# Designing an antibody Fv against an ArsR family regulator

The target is an ArsR family transcriptional regulator from Actinomycetes.

Target sequence: MPDVDVFTALANPTRREVLRLLREDGPHPVNRLAGRFDMRRPSFSEHLRLLKDAGLVTERRDGRERVYSLRAEPLHELAGWLAPYESFWSARLGDLAALLEAEDD

Starting Fv, numbered sequentially along its heavy (H:) and light (L:) chains: VH: QVQLVQSGAEVKKPGSSVKVSCKASGGTFTSGSLNWVRQAPGQGLEWMGGIYTDDGYANYAQKFQGRVTITADKSTSTAYMELSSLRSEDTAVYYCARPNRERIYRSRALDVWGQGTTVTVSS VL: QSVLTQPPSASGTPGQRVTISCSGSSSNIGTHMVNWYQQLPGTAPKLLIYDDKKRPSGVPDRFSGSKSGTSASLAISGLQSEDEADYYCAAFDNSLDGEVFGGGIKLTVL

In silico complex, binder last:
């Protein structure tokens, strides 16, 4: 049984931002990752622990540094949960596009 | 809109202490950090230290360790910086500053600045 | 002496592109994000660029930041007379366990 589920791990904006940074900028040494946030190191370390317990990040020792990397596989559960709702958004975007084309005429 | 309003100018004798206040309004005081940066006449910016306003944990630049104390009062949304054993080289403008989550995304960068407090140390 | 090194001054003419440099070390710029501050005469500093290259809302896109290794740059394109100010880089430093600023650079618009 995972220690933390994906939905619980993603509930906090700081944890979502950590994942975004790892996705866009790649793996980070812990000091560099922590330096991007305005919080005490123990508070930031707790966020990393929750992400790690949910399987969303991995930690690798590289010399004296601890390097964190994104592990996106558990997000597949979130994608599955969201899939049934996609039609609510796609139809509305299509209606807006049609309206904008009509106004150009 | 977050604002930081500082106490007025002070003239001090060498060897005394000064306590500058920084009152926050228009935003959340109890999350993130509040920092103190000084600027001597004709000189650059120098970080003195900061405090996390939720739990009162303070961190100080090594140069000021033992002379500076930074505190916060959540009930009045006010932070304080006290500098002791004043010398003439402590003559400066003292700024409080903090990140602003509404304008910058989750950064330590100092987006909101007080107006500055001039402290003059002279005999 | 500033931990981060900036030239003391720079100049340009309206419409030109000017680049302002900031040099540090592996203990600061090499590990941590760089922020840039603009200070007009007689005023408090203003955040111009954060986290190496991001602009806060309200800062024109003619201001841009970049970083390579232990050096950072602020570029100003389409220089305007109101850009005449002092510019400071800043970063956290592991060795000093605190924030460090560059010495500042006075930009003159001719």
């Amino acid at each position: 049984m995972p220690d933390v589920d994906v939905f619980t791990a993603l509930a906090n904006p700081t944890r979502r931002e950590v994942l975004r940074l790892l996705r866009e900028d790649g793996p980070h040494p812990v000091n560099r990752l922590a330096g991007r946030f305005d919080m005490r190191r123990p508070s930031f370390s707790e966020h990393l622990r929750l992400l790690k317990d949910a399987g969303l990040v991995t930690e690798r020792r590289d010399g004296r540094e601890r390097v964190y990397s994104l592990r996106a596989e558990p997000l597949h559960e979130l994608a599955g949960w969201l899939a049934p709702y996609e039609s609510f958004w796609s139809a509305r975007l299509g209606d807006l596009a049609a309206l904008l084309e009509a106004e150009d005429d | 809109q977050v604002q930081l309003v500082q106490s007025g100018a002070e003239v001090k004798k060498p060897g005394s202490s000064v306590k500058v206040s920084c009152k926050a309004s228009g935003g959340t005081f109890t999350s993130g950090s509040l920092n103190w940066v000084r600027q001597a006449p004709g000189q650059g910016l120098e970080w003195m230290g900061g405090i996390y306003t939720d739990d009162g944990y303070a961190n100080y630049a090594q140069k000021f360790q033992g002379r500076v104390t930074i505190t916060a009062d959540k009930s009045t949304s006010t932070a304080y910086m006290e500098l002791s054993s004043l010398r003439s080289e402590d003559t400066a403008v003292y700024y409080c500053a903090r990140p602003n989550r509404e304008r910058i995304y989750r950064s330590r960068a100092l987006d909101v600045w007080g107006q500055g407090t001039t402290v003059t140390v002279s005999s | 002496q500033s931990v981060l090194t900036q030239p003391p001054s720079a100049s340009g003419t309206p419409g030109q592109r000017v680049t302002i440099s900031c040099s540090g070390s592996s203990s600061n710029i090499g590990t941590h994000m760089v922020n840039w501050y603009q200070q007009l005469p007689g005023t408090a500093p203003k955040l111009l660029i954060y986290d190496d290259k991001k602009r806060p809302s309200g800062v024109p896109d003619r201001f841009s930041g970049s970083k390579s290794g232990t050096s950072a740059s602020l570029a100003i394109s389409g220089l305007q007379s109101e850009d005449e100010a002092d510019y400071y880089c800043a970063a956290f430093d592991n060795s000093l366990d605190g924030e460090v600023f560059g010495g500042g650079i006075k930009l003159t618009v001719l």

Every structure and binding outcome here comes from prediction rather than measurement.

## Step 1

What does H:P99R/H:Y105V do in CDR-H3?

Result: The pair is predicted to destabilize the complex. Neither version can be placed reliably on the target, so contacts offer no explanation. The starting Fv remains the working design.

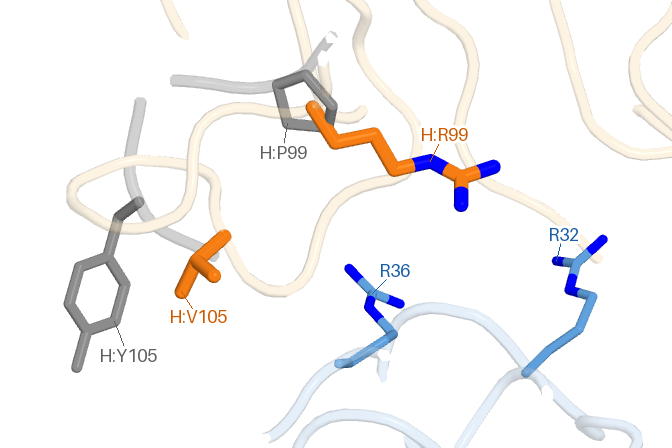
H:P99R/H:Y105V with target Arg32 and Arg36, the old binder laid onto the new pose (old side chains gray, new orange, target residues blue). Only one of the repeated predictions is pictured each time, with dashes for its possible hydrogen bonds; the text counts only contacts that most of the models share.

## Step 2

What follows from H:D55E/H:I104G, in CDR-H2 and CDR-H3?

Result: These substitutions are predicted to stabilize the complex and enter the working design. A defined pose emerges, with H:Glu55 forming a salt bridge to target Arg40 and a hydrogen bond to Ser43. H:Gly104 makes no lasting contact. Glutamate's longer reach, glycine's flexibility or both may help.

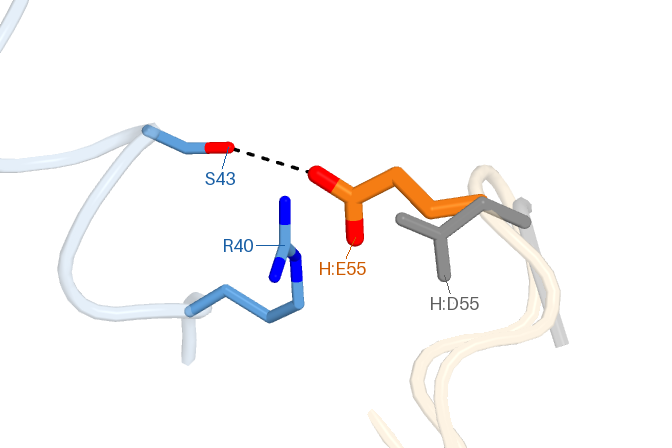
H:D55E with target Arg40 and Ser43.

## Step 3

How does CDR-H3 respond to H:P99A/H:S107L?

Result: Strong destabilization is predicted, and the pair is dropped. H:Pro99 rested against target Asp38, while H:Ser107 grazed Arg36 and Asp38. The variant has no dependable pose, perhaps because proline's rigid ring was shaping the loop.

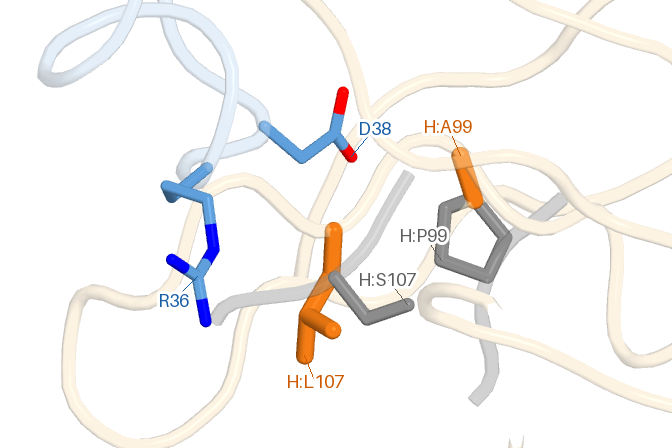
H:P99A/H:S107L laid onto the earlier pose, with target Arg36 and Asp38.

## Step 4

What happens with H:E55D/H:Y57L in CDR-H2?

Result: This is predicted to destabilize the complex and is not kept. Both original residues lay against target Arg40, and the pose now becomes uncertain. A shorter acid and a nonaromatic neighbour may hold arginine's flat, charged end less well.

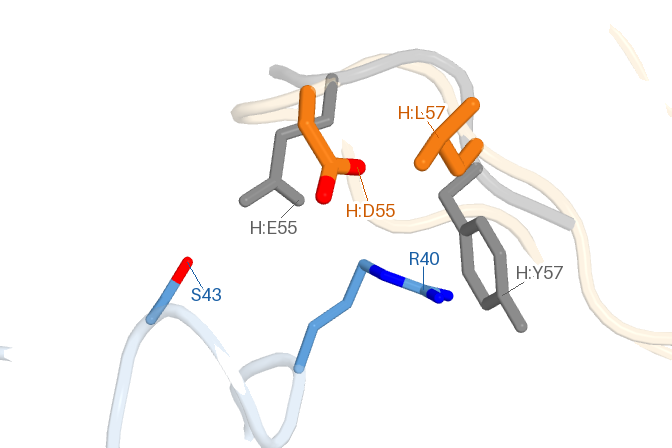
H:E55D/H:Y57L with target Arg40 and Ser43.

## Step 5

What does H:S107L/H:R108A change in CDR-H3?

Result: Predicted stability is about the same, so the working design stands. H:Leu107 grazes the target as serine did, while H:Ala108 loses arginine's hydrogen bond to the target Phe37 backbone. A new salt bridge from L:Asp51 to target Arg36 may offset this and neighbouring losses.

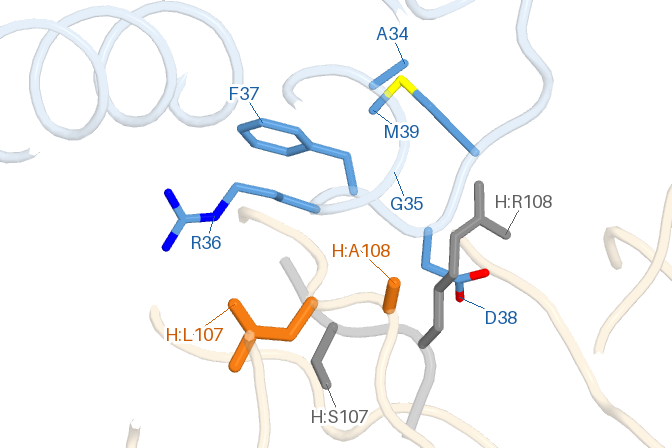
H:S107L/H:R108A with target Ala34 through Met39.

## Step 6

How does H:G32H/L:T31I fare in CDR-H1 and CDR-L1?

Result: The pair is predicted to destabilize the complex and is set aside. H:Gly32 brushed target Asp38, and L:Thr31 sat against target Asn31. Larger side chains may crowd these polar sites, but the new pose is too uncertain to tell.

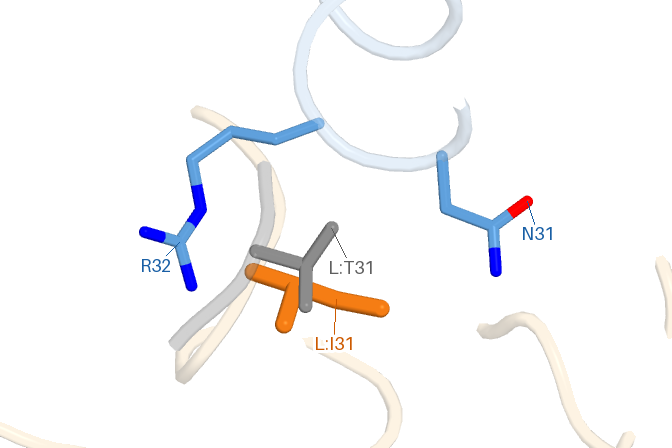
L:T31I with target Asn31 and Arg32.

## Step 7

What if H:S107R/H:R108L shifts an arginine along CDR-H3?

Result: Destabilization is predicted, leaving the working design unchanged. H:Ser107 only skimmed the target, whereas H:Arg108 hydrogen-bonded to its Phe37 backbone. The variant cannot be placed reliably, suggesting that an arginine next door may not fill the same role.

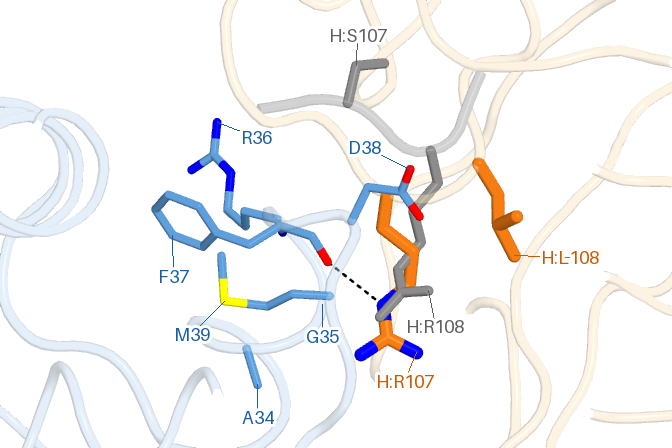
H:S107R/H:R108L with target Ala34 through Met39.

## Step 8

What do the leucines of H:N100L/H:S107L do in CDR-H3?

Result: They are predicted to stabilize the complex greatly, and both are kept. H:Leu107 settles against target Arg36, which serine only grazed. H:Leu100, like the asparagine before it, makes no steady contact.

Elsewhere, H:Tyr52 gains hydrogen bonds to target Asp38 and the Met39 backbone, while H:Tyr105 trades contacts with target Asp38 and Met39 for Pro13. The loop may be seated differently, though neither leucine can be credited alone.

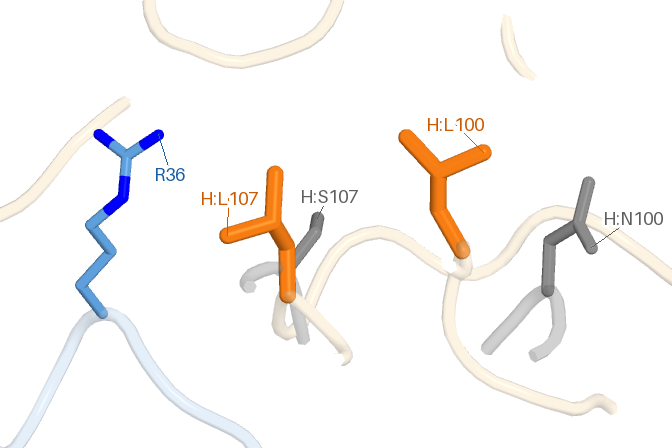
H:N100L/H:S107L with target Arg36.

## Step 9

What comes of H:P99A/L:D51K, in CDR-H3 and CDR-L2?

Result: The pair is predicted to destabilize the complex sharply and is discarded. H:Pro99 lay against target Asp38, and L:Asp51 formed a salt bridge with target Arg36. No reliable pose remains. Lysine could repel that arginine, although losing proline may also matter.

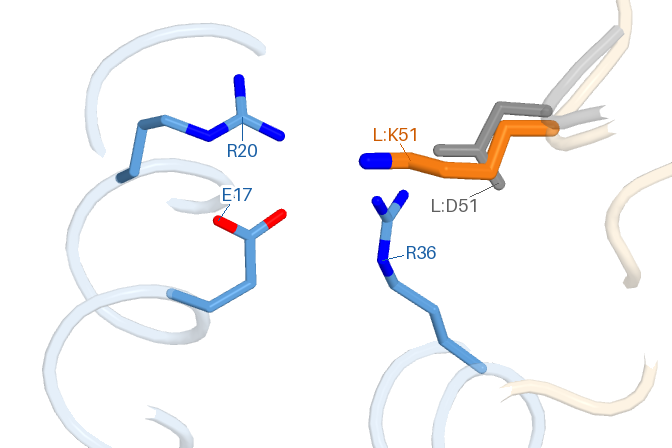
L:D51K laid onto the earlier pose, with target Glu17, Arg20 and Arg36.

## Step 10

How does H:Y105I/H:R108A affect CDR-H3?

Result: Destabilization is predicted, and neither substitution stays. H:Ile105 still touches target Pro13, Glu17 and Phe37, but lacks tyrosine's hydrogen bond to Glu17. H:Arg108's bonds to the target backbone at Ala34, Gly35 and Phe37 give way to a main-chain bond with Arg36. Either loss could contribute.

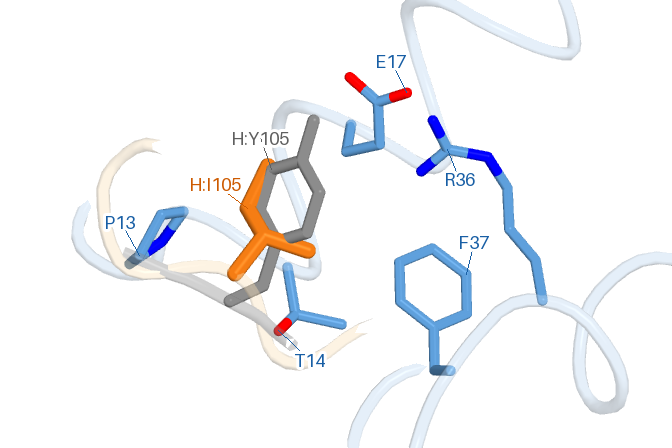
H:Y105I with target Pro13, Thr14, Glu17, Arg36 and Phe37.

## Step 11

What does H:R106K do alone in CDR-H3?

Result: It is predicted to destabilize the complex strongly, so arginine stays. Lysine preserves the charge and the main-chain hydrogen bond to target Asp38, yet H:Tyr52 loses its bonds to target Asp38 and Met39. Arginine's broader guanidinium group may help organize the surrounding loops.

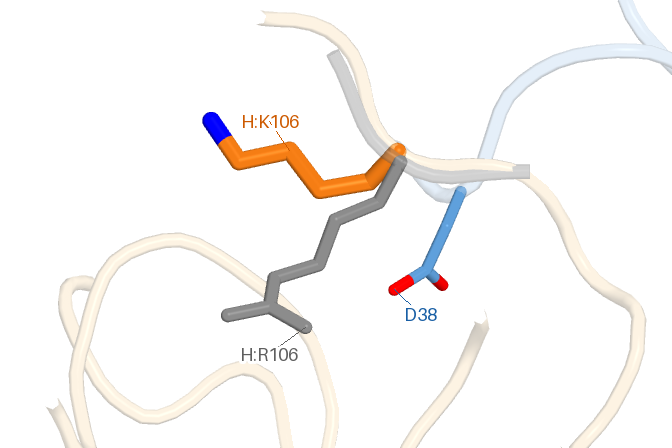
H:R106K with target Asp38.

## Step 12

What does L:H32N do alone in CDR-L1?

Result: It is predicted to stabilize the complex and joins the working design. Asparagine rests against target Gly35, as histidine did. Hydrogen bonds appear from H:Glu55 to target Ser43 and from L:Asn94 to the target Asn31 backbone, so the smaller residue may allow a closer fit.

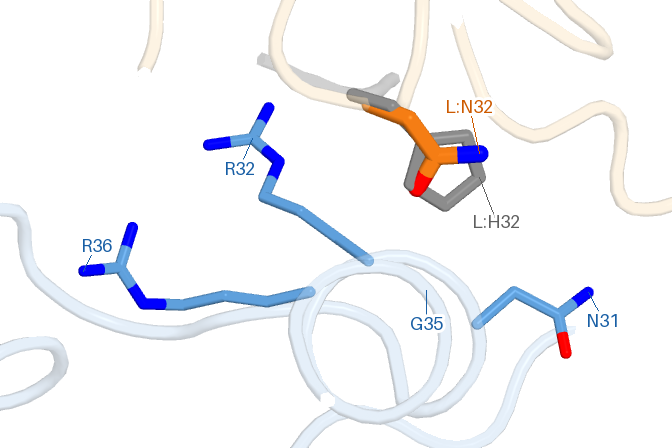
L:H32N with target Asn31, Arg32, Gly35 and Arg36.

## Step 13

Where does H:R103G/H:R108A in CDR-H3 lead?

Result: A large destabilization is predicted, and the pair is dropped. H:Gly103 loses arginine's salt bridge to target Glu17, while H:Ala108 cannot reproduce arginine's side-chain bonds to the target backbone. These losses apparently outweigh any relief from removing H:Arg103's positive charge near target Arg20 and Arg36.

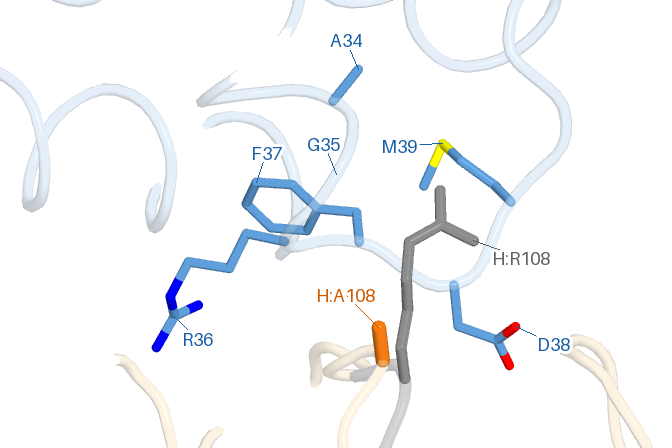
H:R108A with target Ala34 through Met39.

## Step 14

What is the effect of H:Y105D/H:R106N in CDR-H3?

Result: The pair is predicted to destabilize the complex greatly and is not retained. H:Asp105 gives up tyrosine's packing and merely brushes target Glu17, a like charge. H:Asn106 keeps the main-chain bond to target Asp38 and adds contacts with Thr14, Phe37 and Met39, seemingly too little compensation.

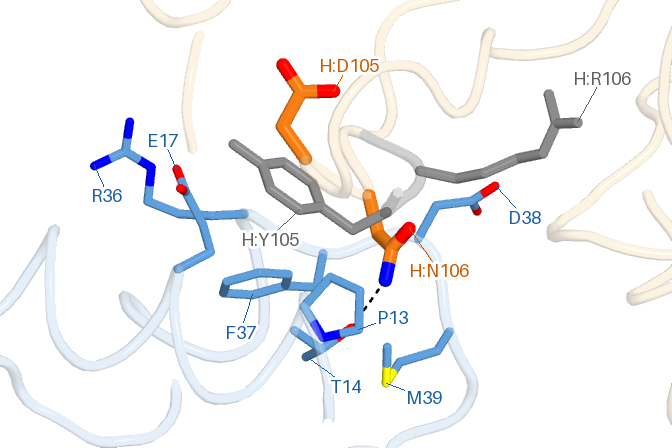
H:Y105D/H:R106N with target Pro13, Thr14, Glu17 and Arg36 through Met39.

## Step 15

How does H:Y105V/L:E99W fare in CDR-H3 and CDR-L3?

Result: The pair is predicted to stabilize the complex and is kept. H:Val105 loses the hydrogen bond to target Glu17 but retains tyrosine's packing partners and adds Thr14. H:Arg108 gains a main-chain bond with target Arg36. Neither L:Glu99 nor L:Trp99 touches the target steadily.

Compact nonpolar packing may suit this patch, but valine's contribution is not isolated here or in step 1.

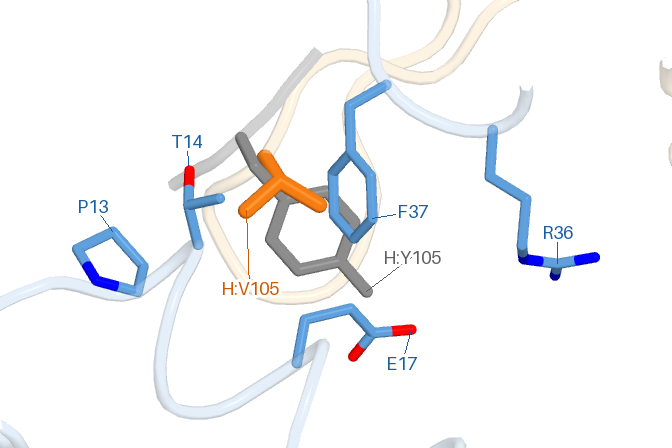
H:Y105V with target Pro13, Thr14, Glu17, Arg36 and Phe37.

## What this target wants

The best design carries H:D55E/H:N100L/H:I104G/H:Y105V/H:S107L and L:H32N/L:E99W, and its complex is predicted to be far more stable than the starting one.

Final sequence: VH: QVQLVQSGAEVKKPGSSVKVSCKASGGTFTSGSLNWVRQAPGQGLEWMGGIYTDEGYANYAQKFQGRVTITADKSTSTAYMELSSLRSEDTAVYYCARPLRERGVRLRALDVWGQGTTVTVSS VL: QSVLTQPPSASGTPGQRVTISCSGSSSNIGTNMVNWYQQLPGTAPKLLIYDDKKRPSGVPDRFSGSKSGTSASLAISGLQSEDEADYYCAAFDNSLDGWVFGGGIKLTVL

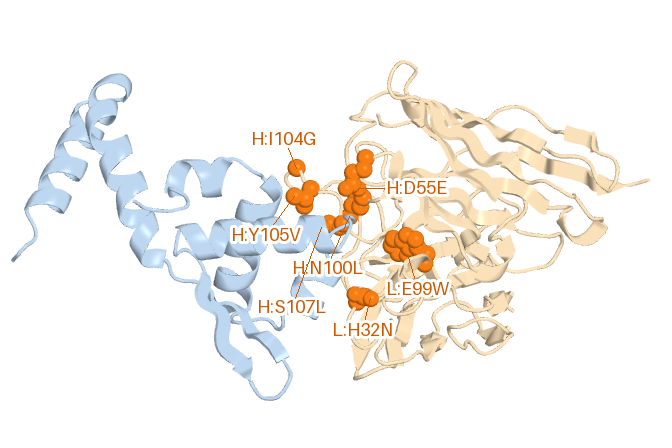
The whole final complex, with the target pale blue, the binder pale orange and side chains that differ from the start as orange spheres.

The predictions favor a binder that grips the target's Phe37 to Arg40 loop. Target Arg40 is met by acidic H:Glu55 and aromatic H:Tyr52 and H:Tyr57. Target Asp38 takes hydrogen bonds from H:Ser33 and the H:Arg106 backbone, plus packing from H:Pro99. Long, polar H:Arg108 bonds to the loop's backbone, although alanine was tolerated in one pairing.

On the target's helices, the models favor nonpolar H:Val105 against Pro13 and Thr14, basic H:Arg103 opposite Glu17, and acidic L:Asp51 opposite Arg36. In CDR-L1, they favor small, polar L:Thr31 and L:Asn32.

The clearest substitution to avoid is H:R106K, despite its conserved charge. Paired substitutions also argue, less directly, against replacing H:Pro99, reversing the charge of L:Asp51, putting an acid in place of H:Val105 or trimming the side chains around target Arg40.